The binder, an antibody Fv, covers an exposed β-strand on a BFN domain-containing protein, along with the glycine-rich loop leading into it, parts of neighbouring strands and a nearby helix.

Target sequence: MAVRVKARVRSGGNEIIGYALVNSGYETDSPELLVPSEMAEALGVYPNVKEAVVERYRAVGGSEVRMLRLREAGEVEVLAEGRSSQPVRCDLVVSEGEDELIISDKLASKLGIVIIDPGEGVWCFRDELGKRERR

Starting design: VH: QVQLVQSGAEVKKPGASVKVSCKASGYTFKYGYMHWVRQAPGQRPEWMGWIIPIDGETKYSQKFQDRVNLTRDTSASTVFMELINLRFEDTAIYYCIRGGSAGPWGQGTLVTVSS VL: EIVLTQSPLSLPVTLGQPASISCRSSQDLDEELVDNSLNWFQQRPGQSPRRLIYKVSERDSGVPDRFSGSGSGTDFTLRISRVEAEDIGVYYCMQNGGLPYTFGQGTRLEIK

Residues are numbered sequentially along each chain, not by an antibody scheme. All structures and binding outcomes here are computed, and none comes from an experiment.

## Variant 1: heavy Ile54→Asp

Heavy Ile54, in CDR-H2, rests against target Tyr19. How does an aspartate here stack up against the starting design?

Result: It falls behind in predicted binding. No reliable pose emerges, but a short, charged side chain is probably a poor substitute for hydrocarbon against an aromatic ring.

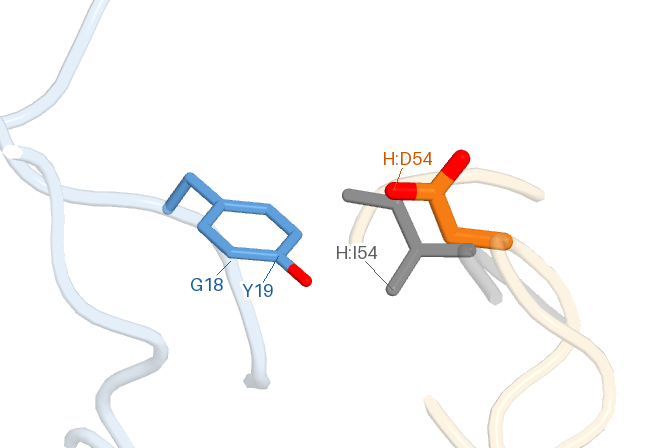
Heavy Ile54→Asp beside target Gly18 and Tyr19, with the old side chain gray, the new one orange and target residues blue. In every panel, a dashed line is a polar contact in that particular model; the description keeps to bonds found in a majority of the models.

## Variant 2: light Tyr54→Leu

Light Tyr54, a framework residue, lies against target Gly12 and Gly13 and hydrogen-bonds to the Gly12 backbone. True or false: leucine here would favor binding.

Result: False; it is predicted to disfavor binding. The variant cannot be placed with confidence. Glycines leave their backbone exposed, which likely suits a flat ring with a hydroxyl, and leucine has neither.

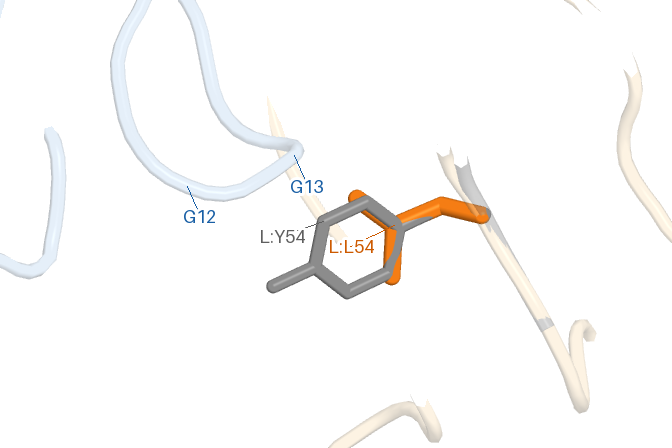
Light Tyr54→Leu, laid onto the earlier pose, with target Gly12 and Gly13.

## Variant 3: heavy Tyr31→Gln

Heavy Tyr31, in CDR-H1, presses on target Glu38 and Met39 in the helix, while its backbone hydrogen-bonds to that of target Ile17. Is glutamine a mutation you would regret ordering?

Result: Probably; predicted binding gets worse. The pose is uncertain. Glutamine could make the same backbone bond, so the loss more plausibly comes from removing the ring's broad packing surface.

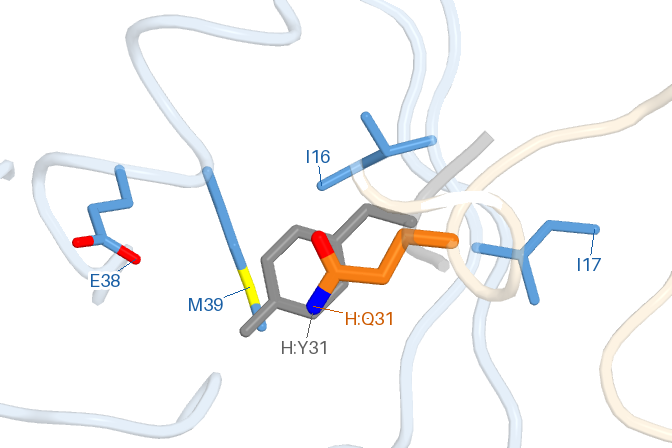
Heavy Tyr31→Gln with target Ile16, Ile17, Glu38 and Met39.

## Variant 4: heavy Ser101→Val

Heavy Ser101, in CDR-H3, only grazes target Gly13 and Asn14. If valine were adopted, would it be worth keeping?

Result: No, modelled binding declines. There is no trustworthy pose to inspect, though a branched, nonpolar side chain may sit poorly beside asparagine and exposed backbone.

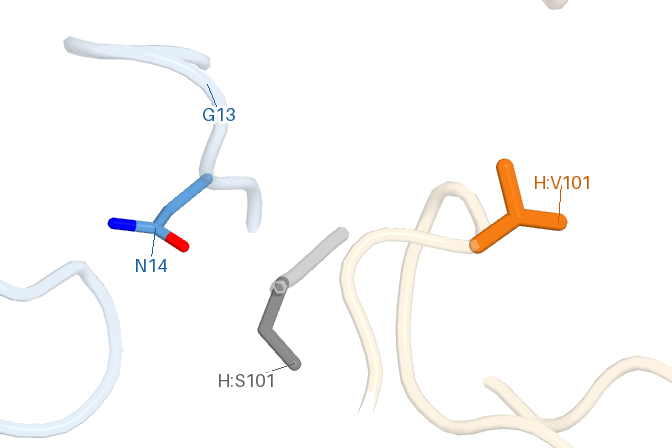
Heavy Ser101→Val, laid onto the earlier pose, with target Gly13 and Asn14.

## Variant 5: heavy Ile54→Val

Valine keeps the branched, nonpolar character of heavy Ile54, which contacts target Tyr19, but is one carbon smaller. Does the mutation sacrifice binding strength?

Result: Yes, predicted strength drops. No dependable pose is found. Valine may be too short to meet the ring well, which suggests that reach matters here alongside hydrophobicity.

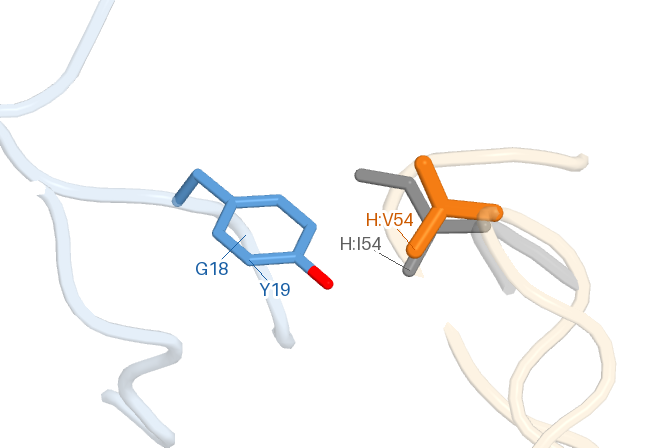
Heavy Ile54→Val with target Gly18 and Tyr19.

## Variant 6: light Leu33→Asp

Light Leu33, in CDR-L1, brushes target Glu75 and Pro87. Can you tell whether aspartate damages the interface?

Result: It does not; binding is expected to benefit, and this becomes the best design so far. Asp33 makes no lasting contact with the target, so the contacts do not explain the gain. A largely exposed position may simply suit a polar residue.

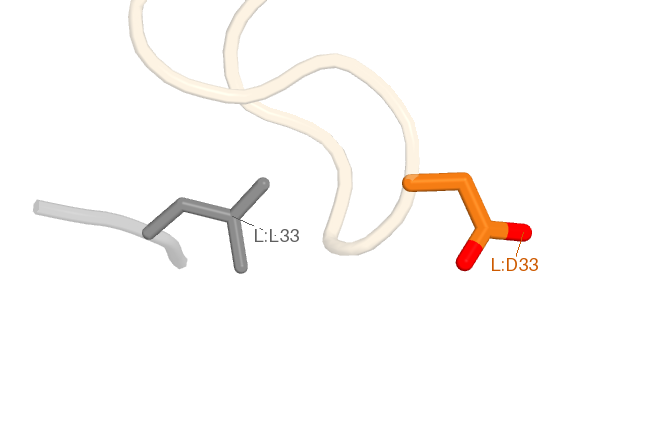
Light Leu33→Asp, with the old binder laid onto the new pose and no target residue near enough to draw.

## Variant 7: heavy Ser101→Asn

Heavy Ser101 still skims target Gly13 and Asn14. How does asparagine, longer but also polar, compare with the best design so far?

Result: Predicted binding is roughly level, so serine stays. Asn101 packs against target Asn14 and hydrogen-bonds to it. An amide seems to fit this polar spot, but a new hydrogen bond may only repay the cost of displacing water.

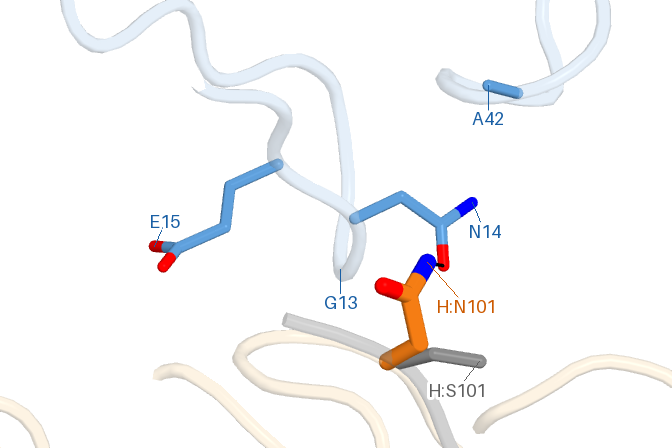
Heavy Ser101→Asn with target Gly13, Asn14, Glu15 and Ala42.

## Variant 8: heavy Tyr33→Ile

In the best design so far, heavy Tyr33 of CDR-H1 hydrogen-bonds to target Arg8 and leans on target Glu15 and Ile17. True or false: isoleucine would favor binding.

Result: True, according to the prediction, and the mutation joins light Asp33 in the design. Ile33 contacts only target Ile17. Elsewhere, heavy Gly100 gains a backbone-to-backbone hydrogen bond with target Asn14, and light Tyr54 shifts its hydrogen bond from the backbone of target Gly13, its partner since variant 6, back to Gly12. A compact aliphatic side chain may match Ile17 well and let neighbouring loops settle against the strand.

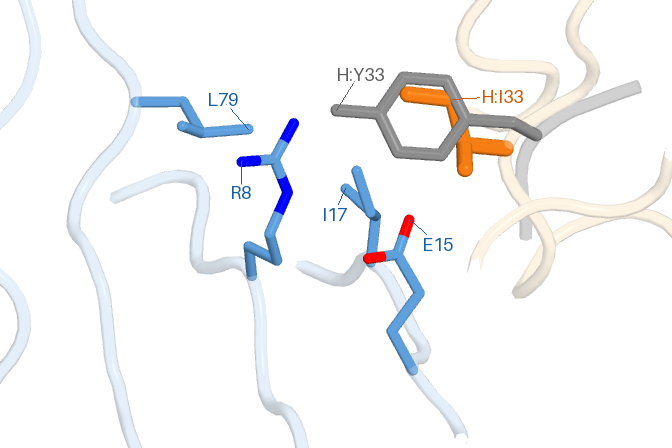
Heavy Tyr33→Ile with target Arg8, Glu15, Ile17 and Leu79.

## Variant 9: light Tyr54→Ala

Light Tyr54 covers target Gly12 and Gly13 and hydrogen-bonds to the backbone of the first. Would you regret ordering alanine here?

Result: Very probably; computed binding gets far worse. No convincing pose remains. Alanine loses the hydroxyl, as leucine does, and nearly all the bulk too, so covering the glycine loop appears important.

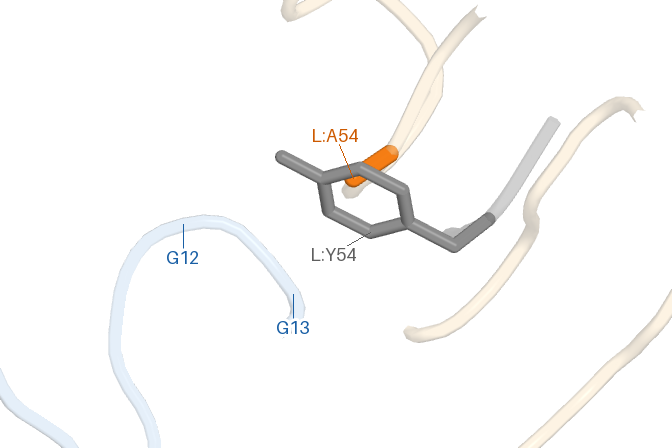
Light Tyr54→Ala with target Gly12 and Gly13.

## Variant 10: heavy Ile54→Leu

Heavy Ile54 sits against target Tyr19, and leucine is the same size with its branch farther out. Would this mutation be worth keeping?

Result: Not especially; predicted binding barely changes, and isoleucine stays. Leu54 touches target Ile17 and Gly18 as well as Tyr19. Taken with aspartate and valine, this suggests that the site needs a nonpolar side chain of sufficient size, with some freedom of shape.

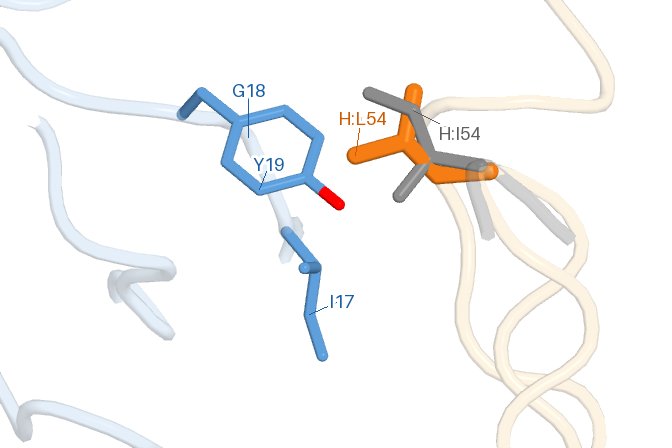
Heavy Ile54→Leu with target Ile17, Gly18 and Tyr19.

## Variant 11: light Val34→Ala

Light Val34, in CDR-L1, now nestles against target Glu75 and Pro87. Does trimming it to alanine cost binding strength?

Result: No, modelled strength is preserved, though without a gain valine is retained. Ala34 has no persistent target contact, which implies that the packing at this edge contributes little.

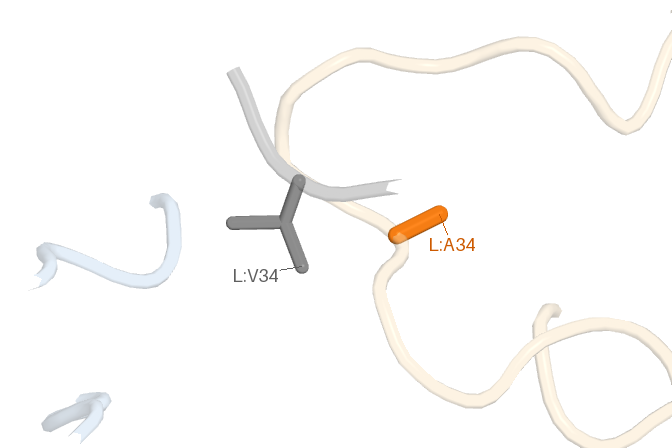
Light Val34→Ala, with the old binder laid onto the new pose and no target residue close enough to show.

## Variant 12: light Glu32→Phe

Light Glu32, also in CDR-L1, has no regular partner on the target. Would phenylalanine here damage the interface?

Result: No, binding is predicted to hold about level, and glutamate stays. Phe32 finds no partner either. Even a drastic change in chemistry seems to matter little when the side chain does not engage the target.

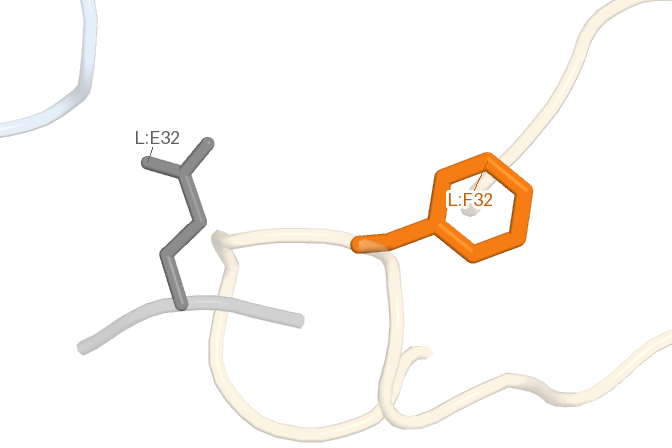
Light Glu32→Phe, with the old binder laid onto the new pose and no target residue within drawing range.

## Variant 13: heavy Tyr31→Gly

Heavy Tyr31 now packs against target Ile16, Glu38 and Met39 and keeps its backbone pairing with target Ile17. Where does glycine stand relative to the best design so far?

Result: Far behind in predicted binding. The model gives no firm pose. Glycine removes all side-chain packing and may loosen the backbone that pairs with the strand. With the glutamine result, this points to the ring as an anchor between strand and helix.

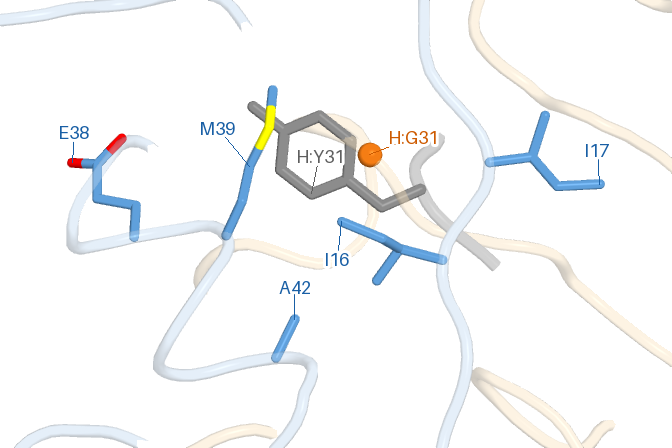
Heavy Tyr31→Gly with target Ile16, Ile17, Glu38, Met39 and Ala42.

## Variant 14: heavy Ser101→Asn

Heavy Ser101 remains in slight contact with target Gly13 and Asn14, and the design now carries heavy Ile33. True or false: asparagine would favor binding in this setting.

Result: True; predicted binding improves, and the mutation is kept. Asn101 lies against target Asn14 and hydrogen-bonds to the backbone of target Glu15. Light Tyr54 adds a bond to the target Gly13 backbone, while heavy Arg98 loses its bond to the target Ala42 backbone and heavy Gly100 loses its bond to target Asn14. Only heavy Tyr33→Ile separates this from variant 7, so that mutation may position CDR-H3 where the amide is more useful.

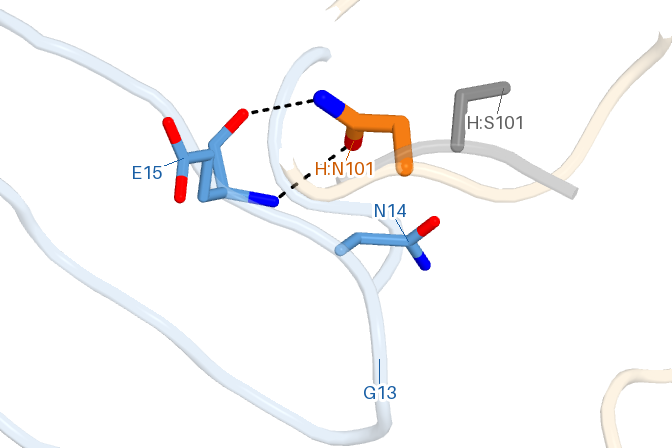
Heavy Ser101→Asn with target Gly13, Asn14 and Glu15.

## What this target wants

The best design overall is variant 14, combining light Leu33→Asp, heavy Tyr33→Ile and heavy Ser101→Asn. Its predicted binding is far better than that of the starting design, with moderate confidence in the modelled interface.

Final design: VH: QVQLVQSGAEVKKPGASVKVSCKASGYTFKYGIMHWVRQAPGQRPEWMGWIIPIDGETKYSQKFQDRVNLTRDTSASTVFMELINLRFEDTAIYYCIRGGNAGPWGQGTLVTVSS VL: EIVLTQSPLSLPVTLGQPASISCRSSQDLDEEDVDNSLNWFQQRPGQSPRRLIYKVSERDSGVPDRFSGSGSGTDFTLRISRVEAEDIGVYYCMQNGGLPYTFGQGTRLEIK

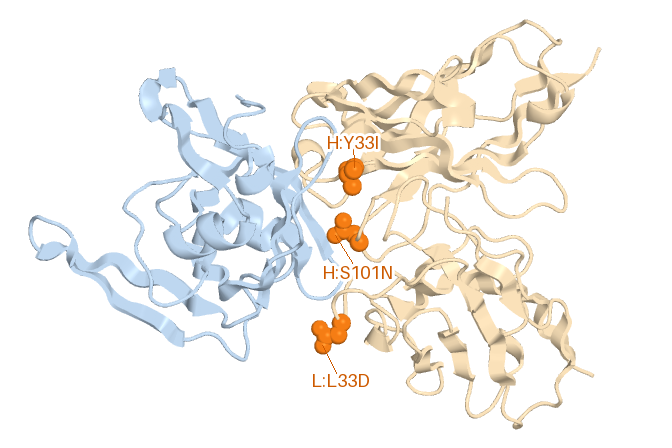
The final complex, with the target pale blue, the binder pale orange and the side chains that differ from the start as orange spheres.

The predictions favor two tyrosine anchors: heavy Tyr31 against target Ile16, Glu38 and Met39, and light Tyr54 over target Gly12 and Gly13. Along the strand they favor aliphatic side chains, with isoleucine at heavy 33 on target Ile17 and isoleucine or leucine at heavy 54 on target Tyr19. Heavy 101 suits a polar residue, with asparagine preferred once heavy Ile33 is present.

Other modelled contacts are never mutated, so their worth is untested. Heavy Asp55 and Glu57 form salt bridges with target Lys6, heavy Ile52 meets target Ile17, and heavy Gly100 and light Arg51 bond to the backbone of target Glu15 and Gly13, respectively. In CDR-L1, aspartate is favored over leucine at light 33, while light 32 and 34 tolerate the changes tried.

The predictions argue against replacing either anchor with a smaller, nonaromatic residue, shortening heavy 54 to valine or aspartate, or placing valine at heavy 101.